How does a small protein grip a surface whose strands mix glycines, which have no side chain to hold, with aromatic rings and polar groups? That is the problem posed by our target, a bacterial organic solvent tolerance-like N-terminal domain-containing protein.

Here is the target: MKGMKTIFSVLPLMALGECTQHFGTTTCGPGQIQMLDVAGMVYIHDTTVIGETKINGTAHARNSQLNALELNGLGQFNQVLVKGAAKVVGYLEATQSQFNQLTVVAEQLLLDQTEVGPIRIQSHAGQGPVIWLKNGSHVKGNICFEGDKGTVKLNGGASISGQVINGQIIETSK

And here is the 66-residue minibinder we start from: SEDDSDYITVPFLLKVKKKEDGEEVERTLRFELPFKKTMSESLRRYVVENFKKQLEKLKKRLEALQ

Structure prediction before any mutation:
């Protein structure tokens, strides 16, 4: 009965929401879908994804709710709630968004007007990763740099409730 | 049931130059896109080319960030 997790594909849940695909581009919304597992350019708007969202490529999401997220590539999120575990390998820029937790394999991360739980970050470039927290962004836990020592840049009233482990905090005027 | 042998992984590097504390610094961002081997080569090439364009846009944004 729970076998309808649709483990293998986005069912075209046309009764609850829809995605359309056109040679390397996937567009979803408005509506509700059970899951998403796609590659290429992905646009998600005004959509709730009940299960896993897995994207290999570029994801643009706005005014949407996701559960578990796995993104390999680039993400630009605006007004997005990620309720489940979020893992991003590459780059994420989030504005006016919320994450319960965030695990990132990246050299840069940008959060603007965004609330997030604990952040775990790793870099393989031999240079310390940089997290930008802007415009009232708030981390409700620790930021843990698990690889190279990192830097957290704060501006615009951004703050962190927990500790920055294996990293430093720099406040900037901009 | 999926493993590394089922994928072709395309790597990318993006070099970003910006000033930090009055000194020019070059930072490298690494990306890897896994593609199932069953994906057509033409679709994979199209996705890769679009991703490169997105990386160039990202480079410009990051270099302007200060």
């Amino acid at each position: 009965m729970k076998g309808m997790k649709t483990i293998f594909s986005v069912l075209p849940l046309m009764a609850l929401g829809e995605c359309t695909q056109h040679f390397g581009t996937t567009t979803c919304g408005p509506g509700q879908i059970q899951m998403l597992d796609v590659a290429g350019m992905v646009y998600i708007h005004d959509t709730t994804v009940i299960g896993e969202t897995k994207i290999n490529g570029t994801a643009h999401a706005r005014n949407s709710q996701l559960n578990a997220l796995e993104l390999n590539g680039l993400g630009q999120f605006n007004q997005v709630l990620v309720k489940g575990a979020a893992k991003v390998v590459g780059y994420l820029e989030a504005t006016q968004s919320q994450f319960n937790q965030l695990t990132v394999v990246a050299e840069q991360l940008l959060l603007d007007q965004t609330e997030v739980g604990p952040i775990r970050i790793q870099s393989h470039a031999g240079q310390g990763p940089v997290i930008w927290l802007k415009n009232g962004s708030h981390v409700k836990g620790n930021i843990c740099f698990e690889g190279d020592k990192g830097t957290v840049k704060l501006n615009g009233g951004a703050s962190i409730s927990g500790q920055v482990i294996n990293g430093q905090i720099i406040e900037t005027s901009k | 049931s999926e493993d590394d042998s089922d994928y072709i992984t395309v790597p990318f590097l993006l070099k970003v130059k910006k000033k930090e504390d009055g000194e020019e610094v070059e930072r490298t961002l690494r990306f890897e896109l896994p593609f199932k081997k069953t994906m057509s080569e033409s679709l994979r090439r199209y996705v890769v080319e679009n991703f490169k364009k997105q990386l160039e846009k990202l480079k410009k944004r990051l270099e302007a960030l200060q």

Every structure here is computed rather than measured, as is every judgment that a swap strengthens, weakens or preserves binding. The binder meets the target mainly through its second strand and second helix, and each trial builds on the running best.

We begin with S42A, in the second helix, and predicted affinity falls. The serine only grazes the target's F23, which hardly explains the loss, and the variant has no reliable pose to inspect.

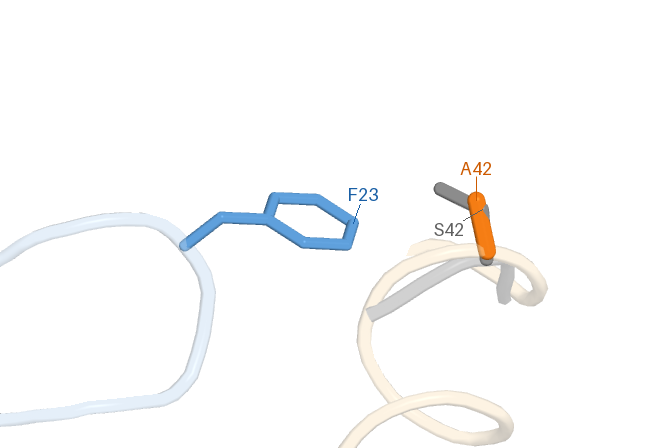
S42A laid onto the earlier pose beside target F23, with the old side chain gray, the new one orange and the target blue. The close-ups each come from a single predicted structure, whose polar contacts are dashed; the text goes by what most predictions agree on, which may be fewer bonds.

After L29R, in the second strand, the modelled interface is much less stable. Leucine rests against the target's E107, so arginine might seem to offer a salt bridge, but no dependable pose emerges. Perhaps compact nonpolar packing matters more here than charge.

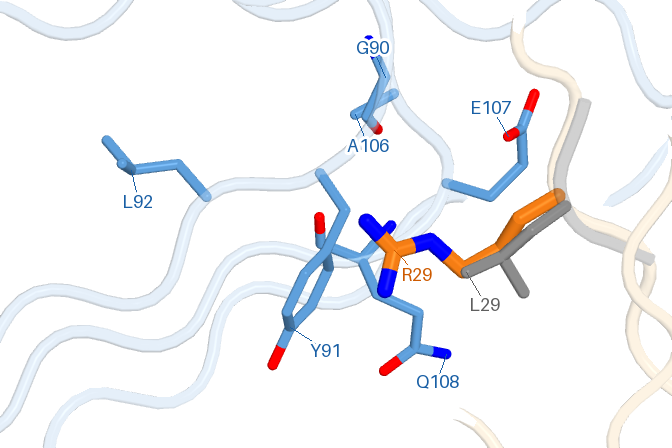
L29R laid onto the earlier pose, near target Y91, E107 and Q108.

L58F, in the helix, is computed to rank far below the running best. The leucine lies against the target's Y91. With phenylalanine the placement becomes uncertain, possibly because the rigid ring cannot fit the same space.

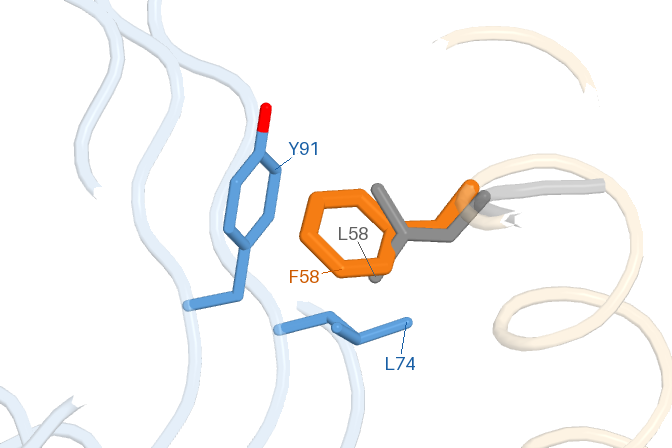
L58F laid onto the earlier pose, with target L74 and Y91.

Pair R27S in the strand with L62I in the helix, and predicted affinity drops. The arginine touches target Q127 and hydrogen-bonds to the G128 backbone, while the leucine meets target Y91. Neither replacement holds a steady contact, and the binder sits differently. We cannot divide the blame.

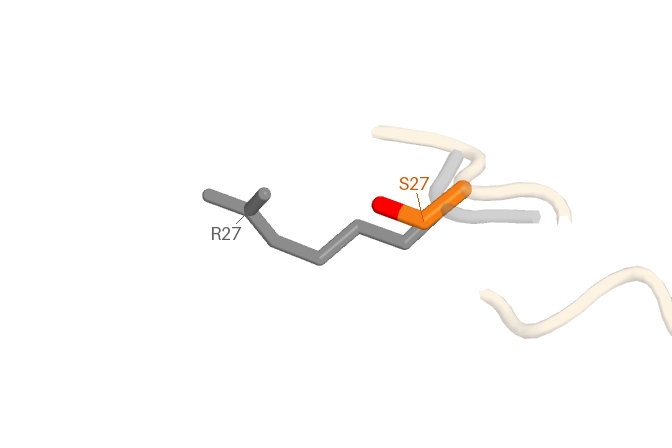
R27S, with the old binder laid onto the new pose.

With L33Y in the strand, the interface is expected to be far less stable. Leucine covers the target's G57, where it can approach the backbone closely. Tyrosine yields no trustworthy pose and may simply be too large.

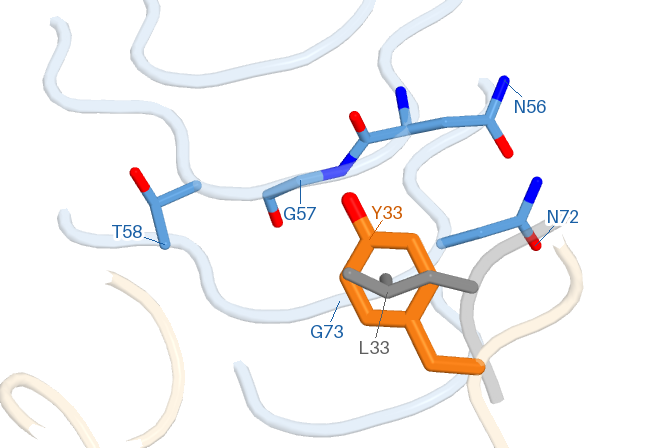
L33Y among target N56, G57, T58, N72 and G73.

The prediction for L65E, in the binder's terminal loop, places it below the running best. Leucine lies on the target's L110 and W132, a greasy patch that presumably offers a carboxylate little. Glutamate lets go of it. Binder L55 and L62 also lose their contacts, though binder L29 reaches target Y91.

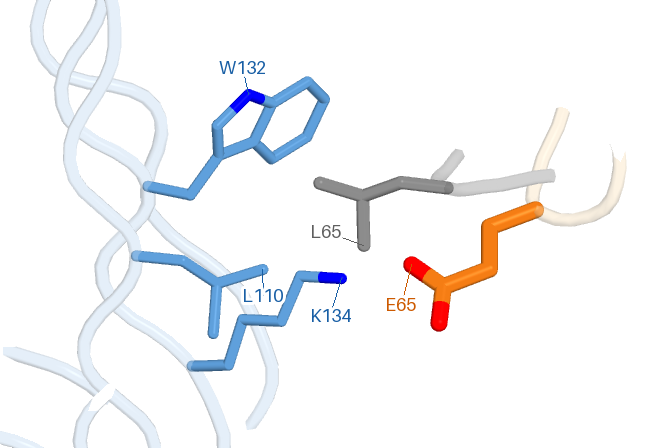
L65E with target L110, W132 and K134.

Next come two helix swaps, Y46F and L62Y, and computed affinity decreases. Position 46 leaves target F23 and G24 for V89 and H124, and position 62 leaves target Y91 for V10 and L11. This is a different pose, so it says little about either swap alone.

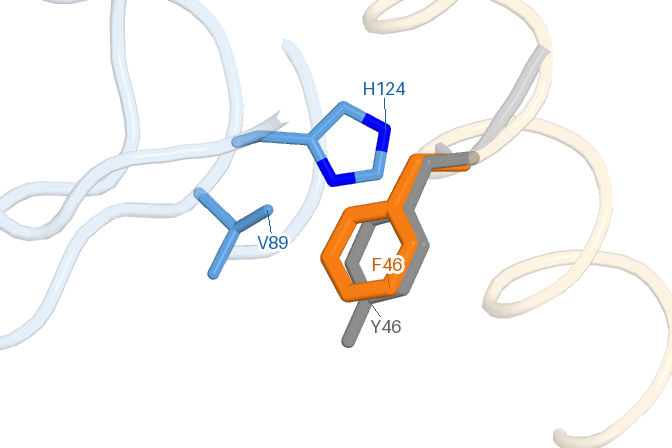
Y46F near target V89 and H124, with the old binder laid onto the new pose.

After R27E and F31W, both in the strand, the modelled interface is less stable. Glutamate trades the arginine's contacts for a hydrogen bond to target Q108, but sits near the like charge of target E107. Tryptophan keeps the phenylalanine's packing against target G73, L74 and G90 and bonds to the G73 backbone, yet loses Y91. Two backbone hydrogen bonds to the target also go, suggesting that one or both swaps disturb the strand's fit.

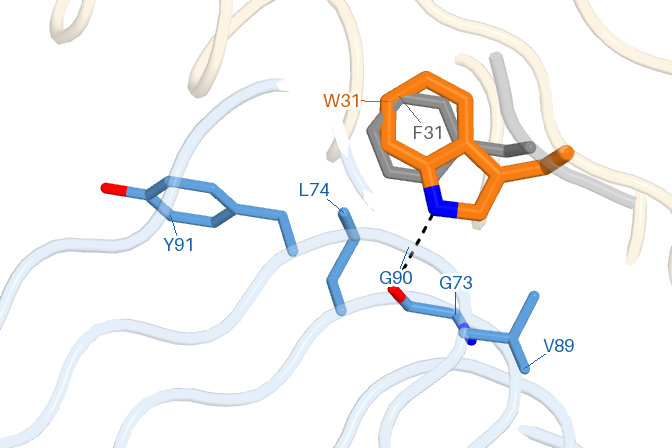
F31W with target G73, L74, G90 and Y91.

L33I in the strand, with Q66N at the binder's tip, is predicted to rank above the running best. Isoleucine keeps the contact with target G57 and adds N56. Asparagine, like the glutamine before it, skims target K174, and now W132 too, while binder L55 leaves target L74. Isoleucine's branching may suit this shallow spot, but neither swap is isolated. We carry both forward.

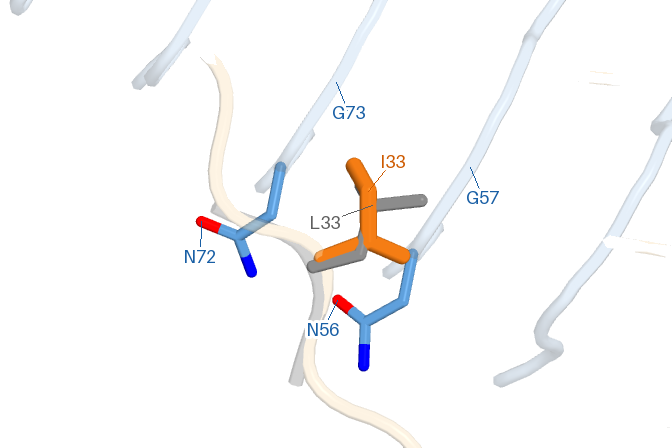
L33I with target N56, G57, N72 and G73.

Put Q54E in the helix, and predicted affinity rises. Both side chains rest against the target's M41 and T58. Elsewhere, binder R27 gains packing against target Q127 as binder T28 loses its backbone bond there. These contacts give no clear explanation, though the target's nearby H60 may favor a carboxylate. We keep E54.

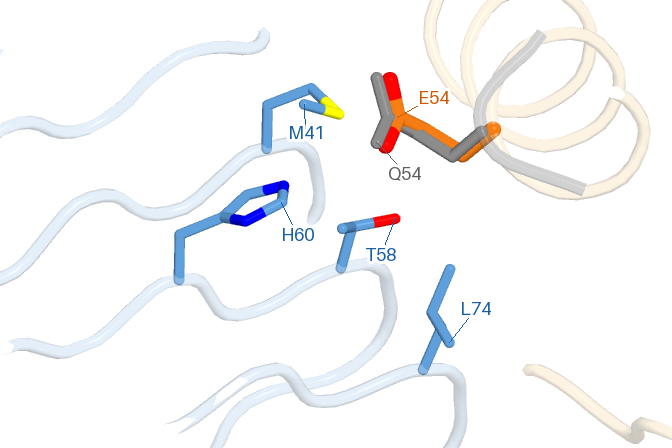
Q54E with target M41, T58, H60 and L74.

The computed interface after I33T is far less stable. Isoleucine sits against target N56 and G57, whereas threonine merely brushes G57, N72 and G73, and contacts gained elsewhere do not compensate. Both residues branch near the backbone, so nonpolar bulk probably matters beyond branching alone.

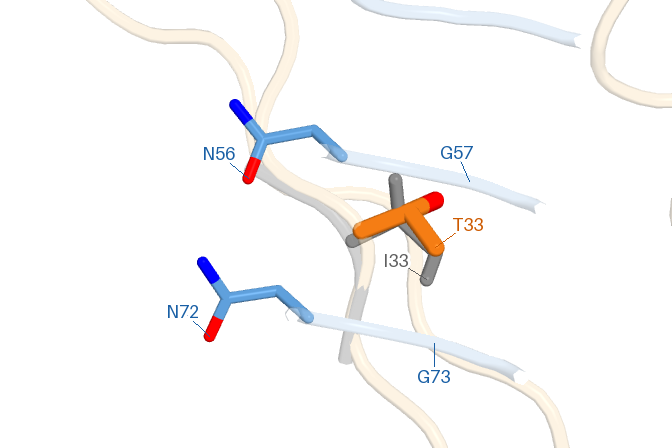
I33T with target N56, G57, N72 and G73.

F31H in the strand with V47A in the helix lands far below the running best in the predictions. The phenylalanine covers target G73, G90 and Y91, and the valine covers target G40. The variant cannot be placed reliably. A more polar ring, a shorter side chain or both may leave those glycines poorly covered.

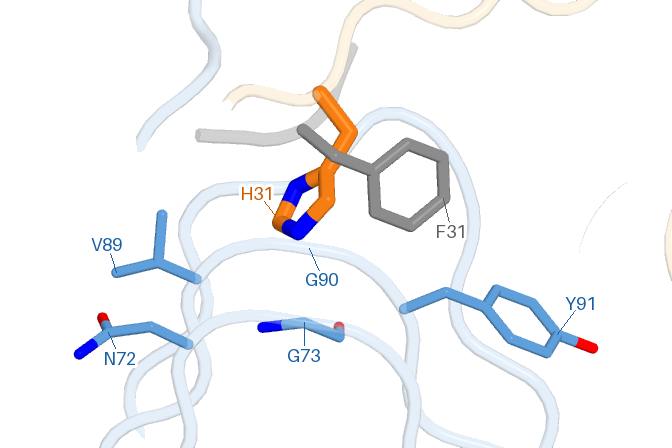
F31H with target G73, G90 and Y91.

With Y46L in the helix, expected affinity falls sharply. Tyrosine leans on the target's F23, while leucine ends up against target V89 and H124 in another pose. Hydrophobicity alone seems insufficient to hold the original arrangement.

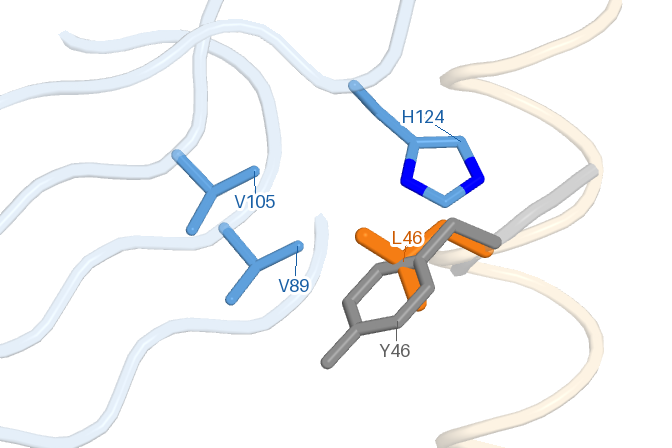
Y46L near target V89, V105 and H124, with the old binder laid onto the new pose.

At the same position, Y46E gives a less stable modelled interface. Glutamate still touches target F23, but a charged side chain is probably a poorer partner for that ring than tyrosine is.

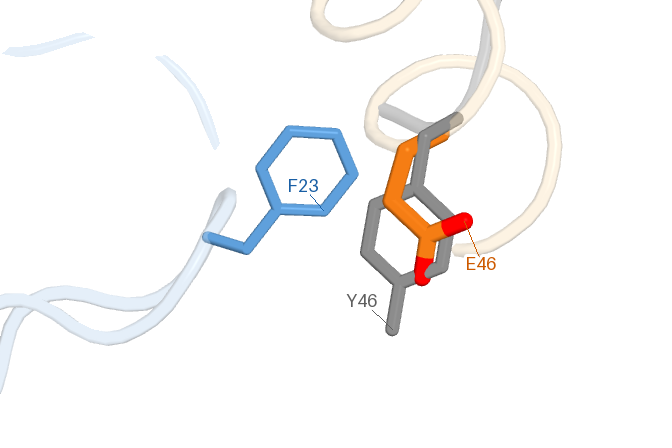
Y46E beside target F23.

L43N and N50H, both in the helix, are computed to be about level with the running best. Asparagine only skims the target's F23, where leucine packs, while histidine firms up a faint contact with target M41. Other contacts come and go, so gains and losses may cancel. We keep neither swap.

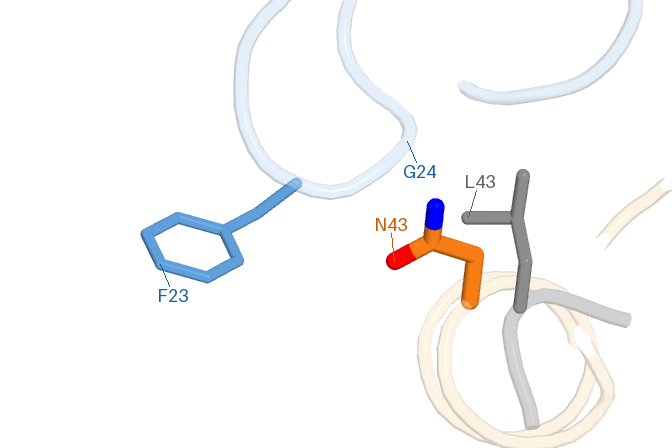
L43N with target F23 and G24.

Combine F35K in the strand with Y46Q in the helix, and predicted affinity decreases greatly. Position 35 has no lasting target contact before or after. Position 46 leaves target F23 and hydrogen-bonds to H124 in a changed pose. That fits the other losses on replacing this tyrosine, although the lysine may contribute.

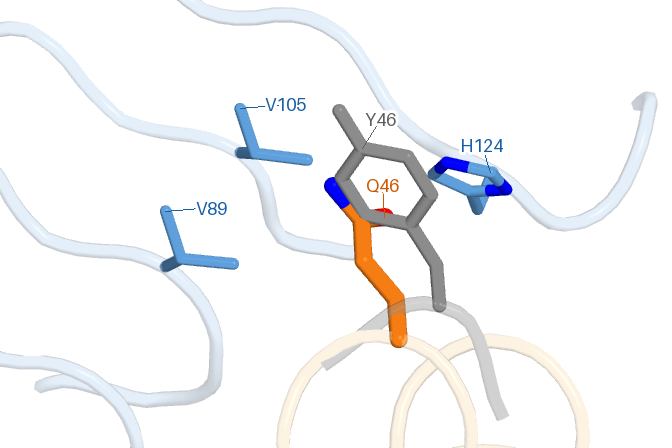
Y46Q near target V89, V105 and H124, with the old binder laid onto the new pose.

After K18Q, in the first strand, the interface is predicted to be more stable. Both residues hydrogen-bond to target Q108, and binder L65 regains its packing against target L110 and W132. In the starting design the lysine lies near the target's K153, so a neutral amide may keep the bond while easing repulsion. We keep Q18.

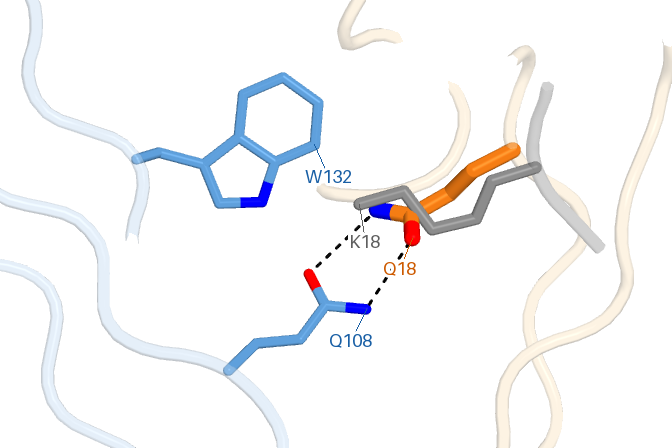
K18Q with target Q108 and W132.

The best design in this series therefore carries K18Q, L33I, Q54E and Q66N, and it ranks far above the start, with a confidently predicted interface.

Its sequence is: SEDDSDYITVPFLLKVKQKEDGEEVERTLRFEIPFKKTMSESLRRYVVENFKKELEKLKKRLEALN

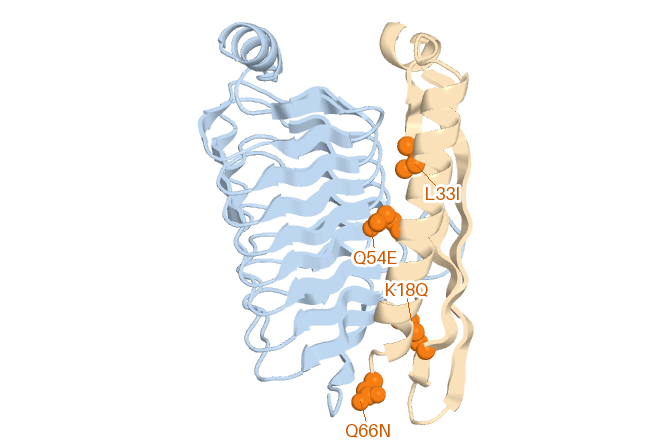
The final complex, with the target pale blue, the binder pale orange and side chains that differ from the start as orange spheres.

So what does this target want? The predictions favor a binder strand that makes backbone hydrogen bonds through T28, R30 and P34 to the target's Q127, E107 and N56. Along it they favor well-sized nonpolar side chains: L29 against target Y91 and Q108, F31 over target G73 and G90, and I33 on target N56 and G57.

On the binder's helix and tail, they favor Y46 against target F23, L58 and L62 around target Y91, and L65 on target L110 and W132. Polar groups complete the fit. Binder E54 hydrogen-bonds to target H60 in the final model, binder R61 pairs with target E93, and the binder's neutral Q18 bonds to target Q108.

What the predictions discourage on the binder is a larger ring in place of the aliphatic residue at 33 or 58, a small polar residue at 33, arginine at 29, glutamate at 65, and every tested departure from tyrosine at 46.